Student: The target is a Fic family protein from Bacteroidota: MITLIQAEKIHNILIDSFGGTKGIRDQGGLMSALSRPFQTFEGSDLYITVIEKAAALIESLINKHPFIDGNKRTGYVLMRLLLLDNGRALFQVSNQPL

The starting nanobody, numbered sequentially along its chain, is: QVQLVESGGGLVQAGGSLRLSCAASGINSSVSIMGWYRQAPGKERELVAGIEVDYDKTYYADSVKGRFTISRDNAKNTVYLQMNSLKPEDTAVYYCAAQYYYSGTPDYWGQGTQVTVSS

The predicted pose of the binder on its target:
């Protein structure tokens, strides 16, 4: 799962690169959006494939509008990050060689 | 606090239809899924249908697919279960439930409404 801290760092980088105002407008909405791809229902994942998880993530980020600016661009980058991590629930914090 | 009140249960002949309603109060942004469960005498409570509140995505038990439809009215905070082509096997107490986005199971339950399907 992409963490709040990771999402904010990516948002800050994108605002620095492309302009706009930094900040989280709705932290509860951000947490809800980041959690949606990994939500369970009746003991099973609600979104099974990595593609489904990625779609759920970007849909929620756009609809919740949790950042002051850059929600679409931030949403796209976070969706791509999720796809690269193969939809795993855990962010692997890694000091390890790639 | 979330409160759920079911209505619309009753006696109906096989092949008939019923529409259940769940009036919800106290719903907050943490509630992500609302749904219908049922429990027949001597059996475990089982999922019938669920709906993801903010996105209207729906889920059905295999036994009811094509016959039951879950929907909701945001303006009234009400969730519906349209039950068509009813069978005697659908006889049960039907419960409305609400679930937080961080929970794997329902956090709140209604009191239940009886549905009886006669042959």
């Amino acid at each position: 799962m992409i963490t709040l801290i990771q999402a904010e760092k990516i948002h800050n980088i994108l605002i620095d690169s492309f302009g706009g105002t930094k900040g989280i407008r709705d932290q509860g909405g951000l947490m809800s959006a980041l959690s949606r791809p990994f939500q369970t229902f009746e003991g099973s994942d609600l979104y099974i494939t990595v593609i489904e998880k990625a779609a759920a993530l970007i849909e929620s980020l756009i609809n919740k509008h949790p950042f002051i600016d850059g929600n679409k661009r931030t949403g796209y980058v976070l969706m791509r990050l999720l796809l690269l991590d193969n939809g795993r629930a855990l962010f692997q914090v890694s000091n390890q060689p790639l | 606090q979330v409160q759920l009140v079911e209505s619309g249960g009753g006696l109906v002949q096989a092949g008939g239809s019923l529409r259940l309603s769940c009036a919800a109060s106290g719903i907050n942004s943490s509630v992500s899924i609302m749904g219908w469960y049922r429990q027949a005498p001597g059996k475990e409570r089982e999922l019938v249908a669920g709906i993801e509140v903010d996105y209207d995505k729906t889920y059905y038990a295999d036994s009811v697919k094509g016959r039951f439809t879950i929907s909701r009215d945001n303006a009234k905070n009400t969730v519906y279960l349209q039950m068509n082509s009813l069978k005697p096997e659908d006889t049960a107490v039907y419960y409305c439930a609400a679930q937080y986005y961080y929970s794997g199971t329902p956090d709140y339950w209604g009191q239940g409404t009886q549905v009886t399907v006669s042959s």

Tutor: Every structure here is computed, and every binding outcome is inferred from those models rather than measured.

Student: The first round changes the binder's isoleucine 33 to valine in CDR1 and glycine 104 to serine in CDR3. Ile33 rests on target Phe41, while Gly104 grazes the target's Thr40–Glu42 loop. Is that a predicted gain or loss for binding?

Tutor: Neither, so the starting design remains the running best. Val33 still meets Phe41, Ser104 only skims the loop, and binder Glu52 settles against target Arg36 and Tyr47. Valine presumably preserves enough nonpolar contact.

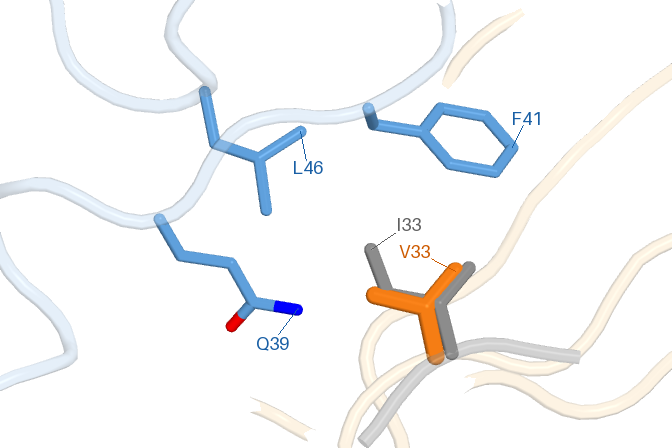
Isoleucine 33 to valine beside target Gln39, Phe41 and Leu46, with the old side chain gray, the new one orange and target residues blue. These views use one predicted model apiece and draw its polar contacts as dashes; the text goes by what most predictions agree on, which may be fewer bonds.

Student: What about tyrosine 101 to aspartate in CDR3? The tyrosine lies against helical Ser32 and Ser35 of the target. Is this a modelled improvement or regression?

Tutor: A regression, and we drop it. No reliable binding arrangement emerges. A short, charged side chain probably cannot cover the helix as the broad ring does.

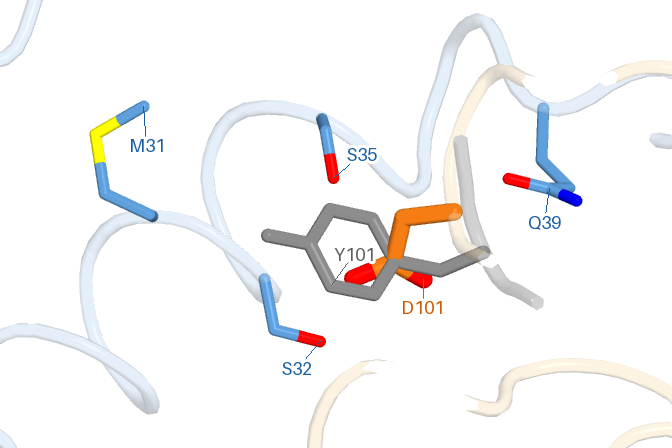
Tyrosine 101 to aspartate near target Met31, Ser32 and Ser35.

Student: Now tyrosine 101 to isoleucine comes with glutamate 52 to aspartate in CDR2. Glu52 forms a salt bridge with target Arg36 and a hydrogen bond with target Tyr47. Is predicted binding weaker or stronger?

Tutor: Much weaker, most likely, and the placement becomes uncertain. Aspartate keeps the charge but may fall short of those partners, while isoleucine lacks the flat ring. Either could be responsible.

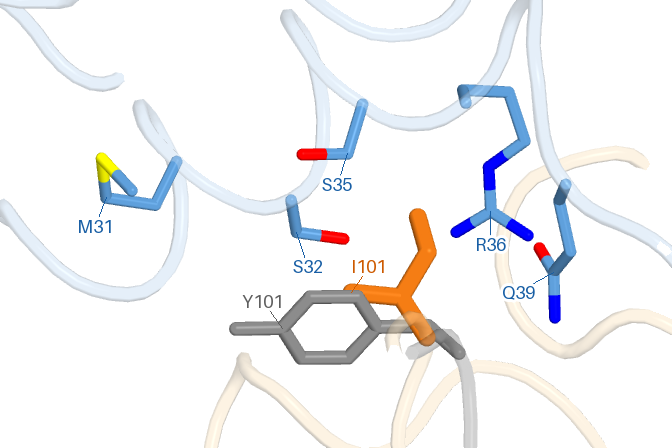
Tyrosine 101 to isoleucine near target Met31, Ser32 and Ser35.

Student: Suppose the binder carries aspartate 54 to tyrosine in CDR2 and glutamine 99 to glycine in CDR3. Asp54 pairs with target Lys64, and Gln99 hydrogen-bonds to the backbone of target Thr40. How should it fare?

Tutor: Likely far worse than the running best, with no dependable model of the complex. Both the negative charge and the hydrogen-bonding amide disappear, so their effects cannot be separated.

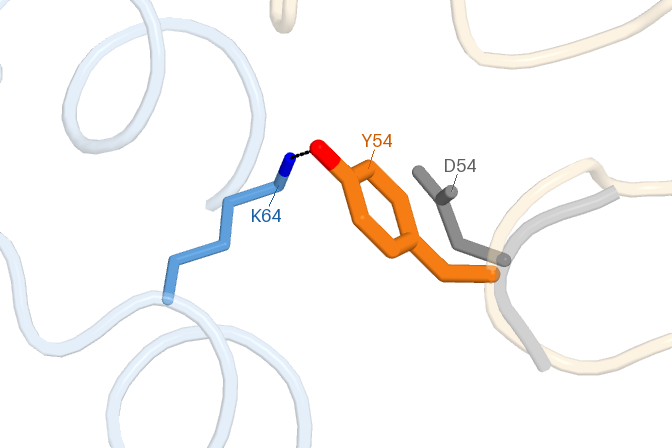
Aspartate 54 to tyrosine beside target Lys64.

Student: Do glutamate 52 to phenylalanine and tyrosine 59 to aspartate, both in CDR2, make the modelled binder stickier? Glu52 holds target Arg36 and Tyr47, and Tyr59 leans on target Phe41 and Leu46.

Tutor: No, far less sticky, and its position is unresolved. The pair puts a nonpolar ring by an arginine and a charge by a hydrophobic patch, plausibly a mismatch at both sites.

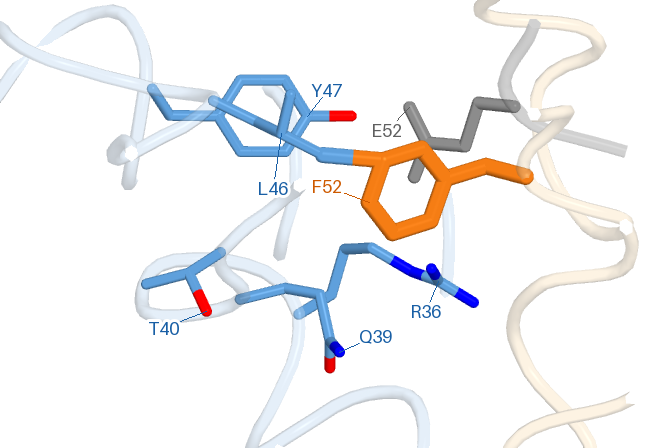
Glutamate 52 to phenylalanine near target Arg36, Leu46 and Tyr47.

Student: Binder Gly50, in CDR2, hardly reaches target Phe41. Would glycine 50 to leucine be a computed gain or loss?

Tutor: Neither, so glycine stays. Leu50 does press against Phe41, but binder Ile33 trades Phe41 for target Gln39. Hydrogen bonds also vanish between binder Ser32 and Gln39, and between framework Tyr37 and target Glu42. The new contact seems to displace old ones.

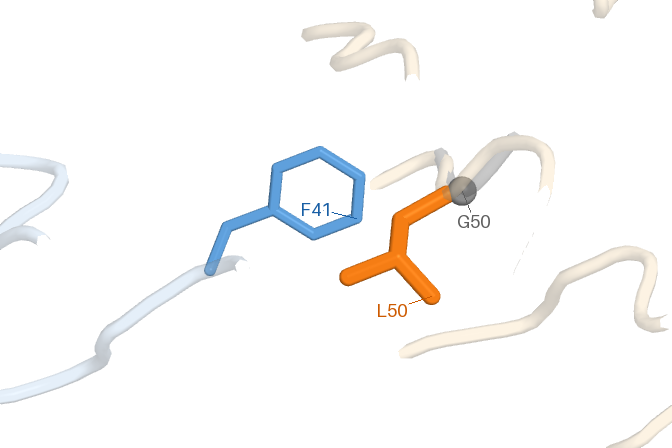
Glycine 50 to leucine beside target Phe41, with the old binder overlaid on the new pose.

Student: This round tries aspartate 54 to leucine alone, at the binder's salt bridge to target Lys64. Do the predictions show improvement or regression?

Tutor: A regression, with no trustworthy docking. Leucine is close to aspartate in size but cannot pair with lysine, which suggests that the charge matters.

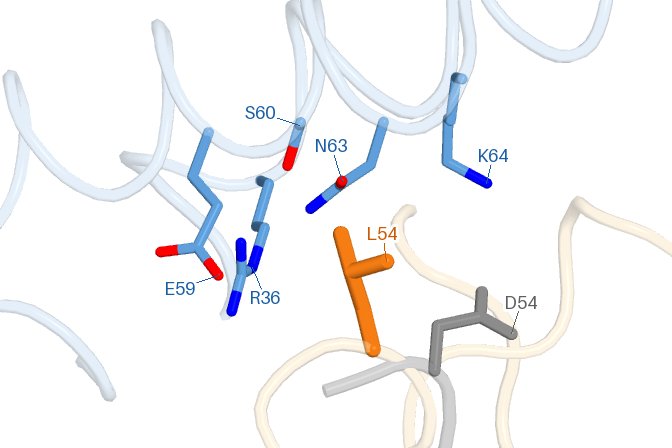
Aspartate 54 to leucine near target Arg36, Ser60 and Lys64.

Student: The binder's own Ser32, in CDR1, hydrogen-bonds to target Gln39. With serine 32 to lysine, would we expect weaker or stronger binding?

Tutor: Much weaker, and the model cannot place the binder convincingly. Lysine may be too long for this spot, and its positive charge may sit poorly near target Lys64.

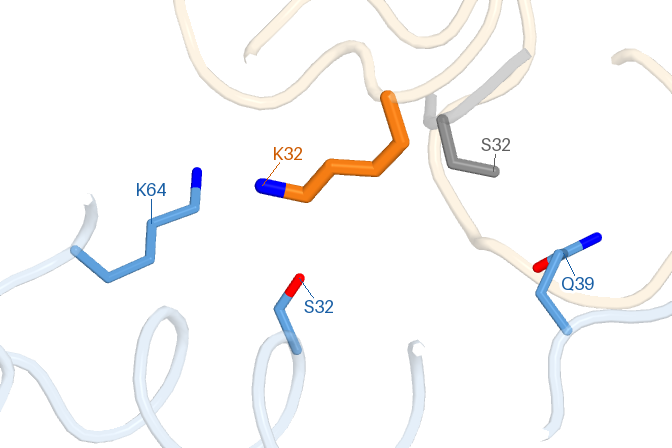
Serine 32 to lysine near target Ser32, Gln39 and Lys64.

Student: How would glutamate 52 to tryptophan fare in the predictions, given the glutamate's links to target Arg36 and Tyr47?

Tutor: Far worse than the running best, without a credible pose. This isolates position 52, and tryptophan both removes the charge and adds bulk. Since the aspartate and phenylalanine variants also lose ground, albeit with other replacements, glutamate's charge and reach may both count.

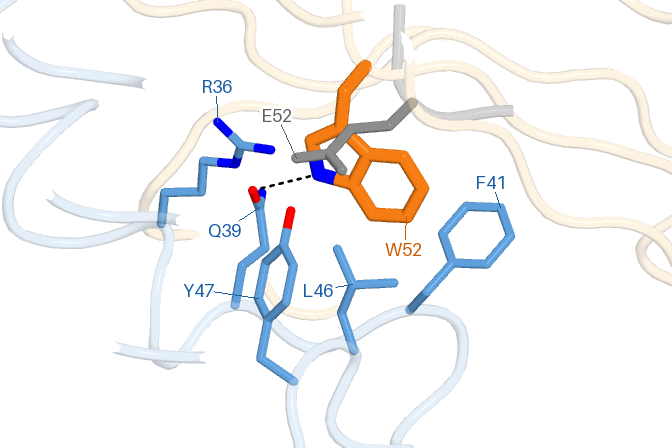
Glutamate 52 to tryptophan near target Arg36, Phe41 and Tyr47.

Student: Back at binder Ile33, which rests on target Phe41, is isoleucine 33 to glutamate predicted to be stickier?

Tutor: No, much less sticky, and no clear binding mode remains. Burying a carboxylate against an aromatic face probably costs hydration with little in return, whereas the tolerated valine keeps the site nonpolar.

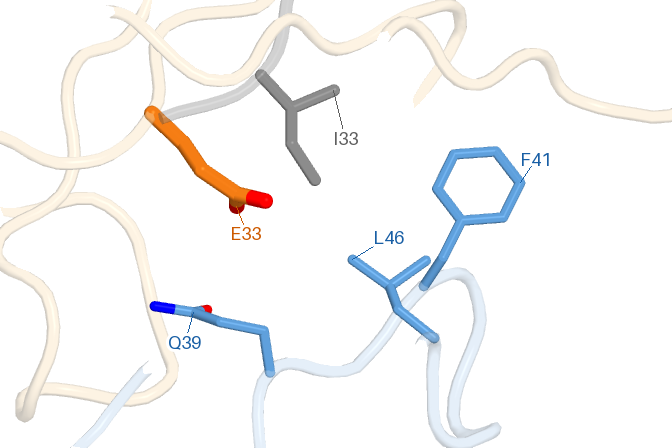
Isoleucine 33 to glutamate near target Gln39, Phe41 and Leu46.

Student: Next is serine 32 to valine, at the binder position that hydrogen-bonds to target Gln39. A predicted gain or a loss?

Tutor: A large gain, and it becomes the running best. Val32 only brushes target Ser32 and Gln39, but binder Ile33 now meets Gln39, and binder Glu52 nestles against target Leu46 and Tyr47. Valine's own contacts hardly explain the gain. Unlike lysine it is compact and uncharged, and it may help the loop seat its neighbors.

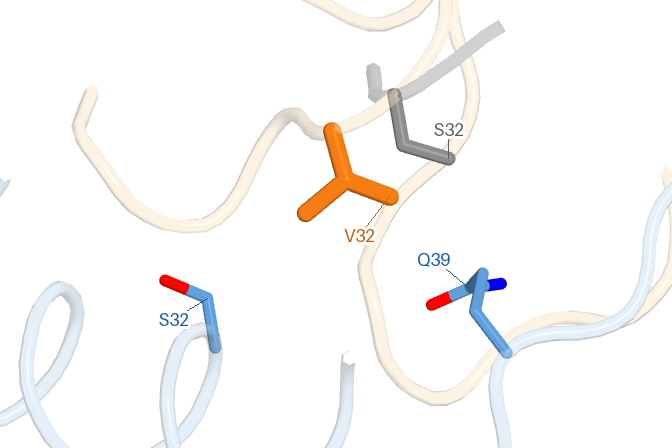
Serine 32 to valine beside target Ser32 and Gln39.

Student: With Val32 kept, CDR3 takes glutamine 99 to methionine and tyrosine 101 to lysine. Gln99 bonds to the target's Thr40 backbone, and Tyr101 covers its Met31, Ser32 and Ser35. Is that a modelled improvement or regression?

Tutor: A large regression. Met99 reaches target Phe41 and binder Gly104 gains a backbone bond to target Glu42, but Lys101 merely skims the surface. Binder Ser29 loses its hydrogen bonds to target Asp26 and Ser32, and binder Ile33 leaves target Gln39. CDR1 apparently loosens, through either replacement or both.

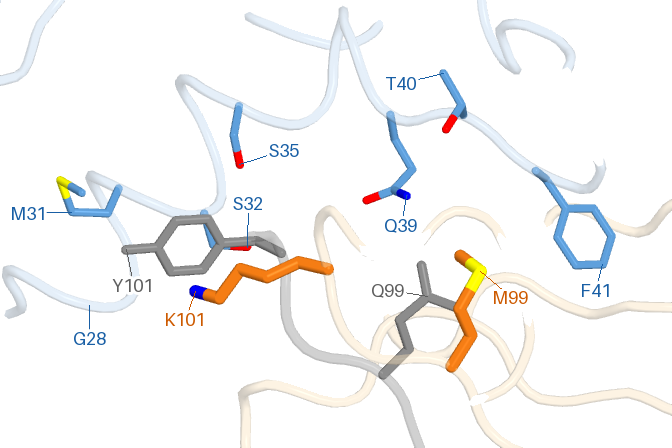
Tyrosine 101 to lysine and glutamine 99 to methionine near target Met31, Ser32, Thr40 and Phe41.

Student: In CDR1, take serine 29 to threonine with isoleucine 33 to tryptophan. Ser29 hydrogen-bonds to target Asp26 and, through backbone, target Ser32; Ile33 contacts target Gln39 and Phe41. Is computed binding weaker or stronger?

Tutor: Far weaker, with the complex left in doubt. Tryptophan may overfill its space, or threonine's extra methyl may disturb the hydrogen bonds. This round cannot distinguish them.

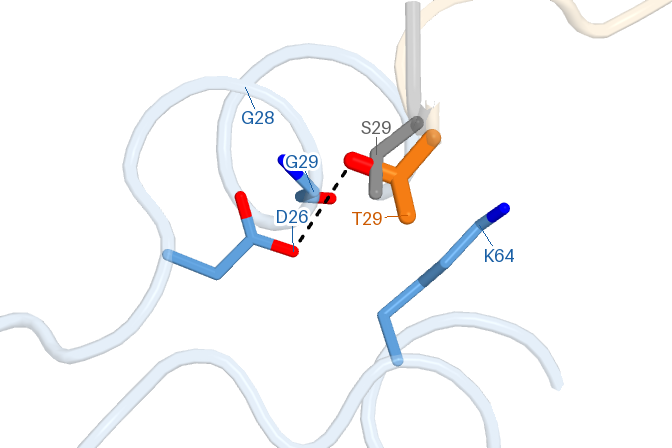
Serine 29 to threonine near target Asp26, Gly28 and Gly29.

Student: Consider serine 30 to threonine in CDR1 with tyrosine 55 to glycine in CDR2. Ser30 grazes target Gly28. Tyr55 lies against target Arg36, Glu59, Ser60 and Asn63, and hydrogen-bonds to Ser60. How should the pair fare?

Tutor: Likely better than the running best, and both are carried forward. Thr30 fits against Gly28, while Gly55 keeps only faint contact. Binder Asp54 now nestles against Ser60, hydrogen-bonds to it and gains a backbone bond to Arg36. Removing the ring may let Asp54 move in, though neither replacement can claim the credit alone.

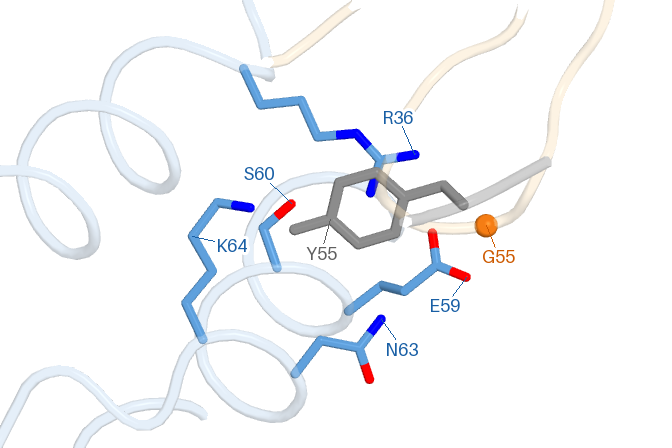
Tyrosine 55 to glycine near target Arg36, Glu59, Ser60 and Asn63.

Student: The binder's new Thr30 sits on target Gly28. Does threonine 30 to isoleucine make it stickier in the models?

Tutor: No, far less sticky. Ile30 still sits on Gly28, and binder Ser29 even adds a hydrogen bond to the backbone of target Gly29, so the contacts do not explain the drop. Perhaps the site prefers a small hydroxyl-bearing residue, such as serine or threonine.

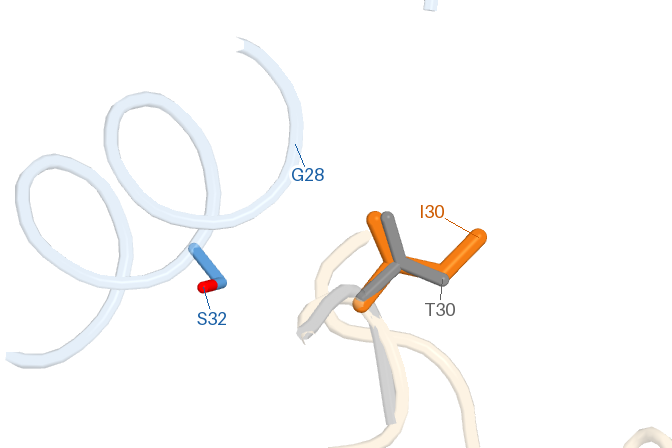
Threonine 30 to isoleucine beside target Gly28 and Ser32.

Student: Binder Val31, also in CDR1, has no consistent contact with the target. Is valine 31 to isoleucine an expected gain or loss?

Tutor: Neither, and valine stays. Ile31 makes no lasting contact either, so the extra carbon presumably has little to act on.

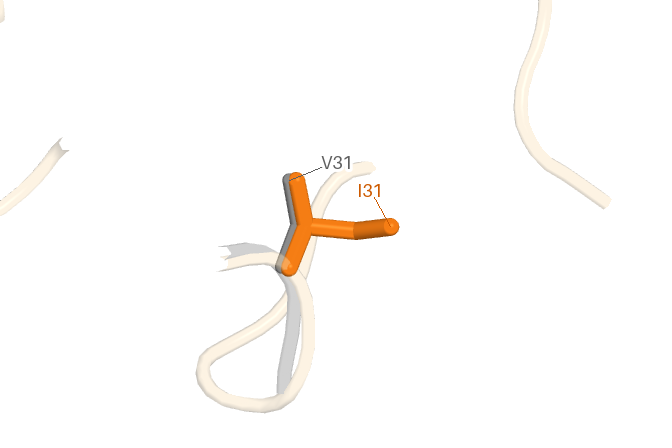
Valine 31 to isoleucine, with no target residue close enough to show.

Student: Now aspartate 54 to tyrosine appears by itself. In the running best, Asp54 engages target Lys64, Ser60 and Arg36. A predicted improvement or regression?

Tutor: A large regression. Tyr54 keeps the backbone bond to Arg36 and leans on Lys64, but the salt bridge and the Ser60 contacts go. As with leucine, an uncharged side chain seems a poor substitute for the carboxylate.

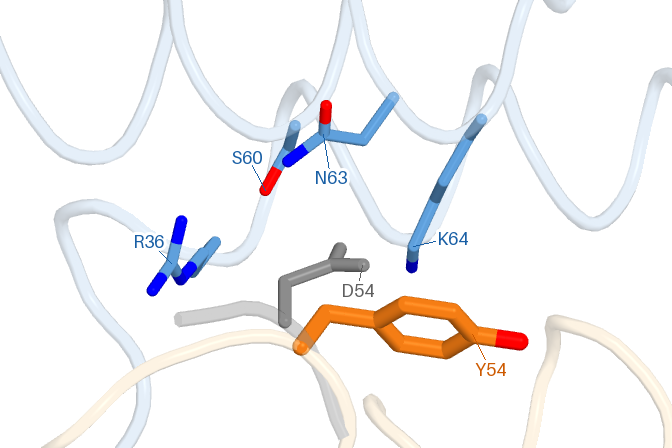
Aspartate 54 to tyrosine near target Arg36, Ser60 and Lys64.

Student: Binder Ser29 hydrogen-bonds to target Asp26 and Ser32. Would serine 29 to lysine be modelled as weaker or stronger?

Tutor: Much weaker, with no settled placement. Lysine could in principle pair with Asp26, but this spot probably suits a very small side chain. That would also fit the variant containing Thr29.

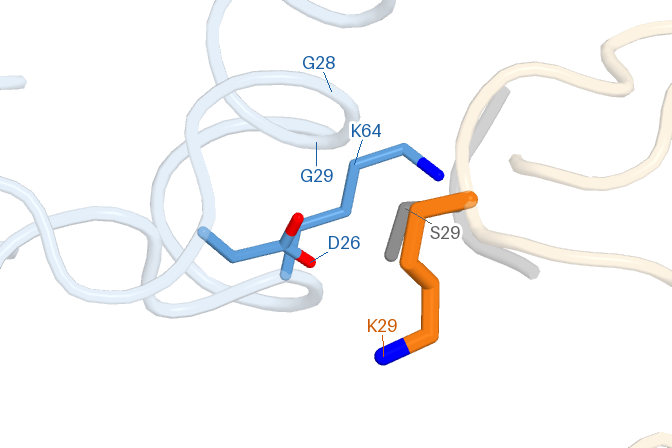
Serine 29 to lysine near target Asp26, Gly29 and Lys64.

Student: What of threonine 30 to glycine with serine 103 to histidine in CDR3? Thr30 contacts target Gly28, and Ser103 makes a backbone hydrogen bond to target Gln39. How is that expected to fare?

Tutor: Far worse than the running best. His103 keeps the backbone bond, but Gly30 scarcely meets the target. Binder Ser29 gains bonds to target Gly29 and Lys64, and binder Val32 meets target Ser32, while binder Asp54 no longer rests against target Ser60. A more flexible CDR1 may shift the fit, though histidine could contribute.

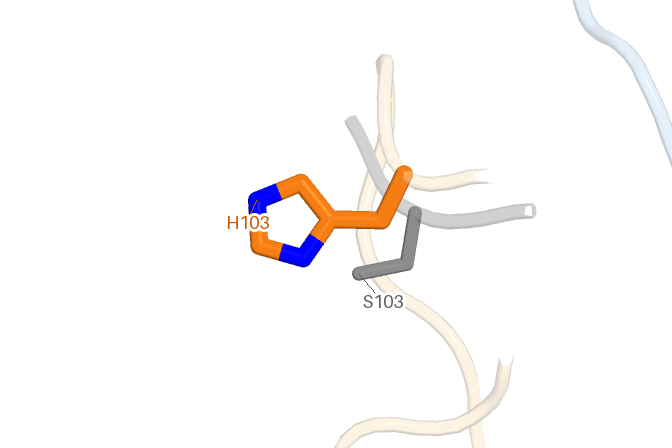
Serine 103 to histidine, with no target residue close enough to show.

Student: Which design is best overall?

Tutor: The one carrying serine 30 to threonine, serine 32 to valine and tyrosine 55 to glycine. Its interface is confidently modelled, and it is predicted to bind far better than the start: QVQLVESGGGLVQAGGSLRLSCAASGINSTVVIMGWYRQAPGKERELVAGIEVDGDKTYYADSVKGRFTISRDNAKNTVYLQMNSLKPEDTAVYYCAAQYYYSGTPDYWGQGTQVTVSS

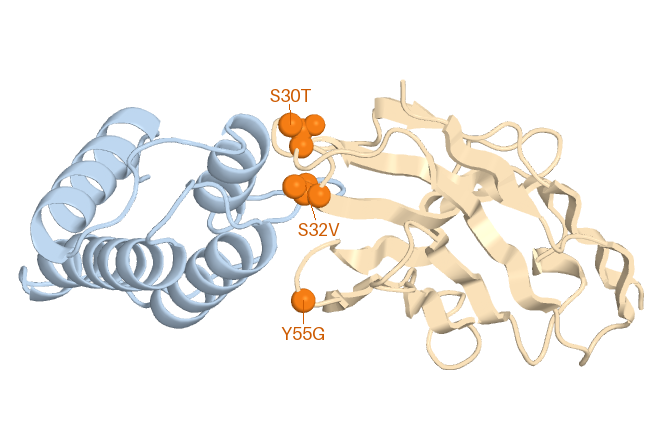
The final complex, with the target pale blue, the binder pale orange and the side chains that differ from the start as orange spheres.

Student: So what does this target want from a binder?

Tutor: The predictions favor acidic side chains facing its basic helical residues: binder Glu52 for target Arg36, and binder Asp54 for target Lys64 and neighboring Ser60. Around target Phe41 and Leu46 they favor hydrophobic cover, supplied by binder Ile33, Leu47 and Tyr59.

The target's Gln39–Glu42 loop takes hydrogen bonds from binder Tyr37 and Gln99 and the backbones of binder Ser103 and Gly104. Binder Tyr101 lays a ring over target Met31 and Ser32.

Elsewhere on the binder, the predictions favor compact residues: Ser29 by target Asp26, Val32, and Thr30 together with Gly55. They argue against lysine at 29 or 32, isoleucine at 30, a negative charge at 33 or 101, and giving up the acid at 52 or 54.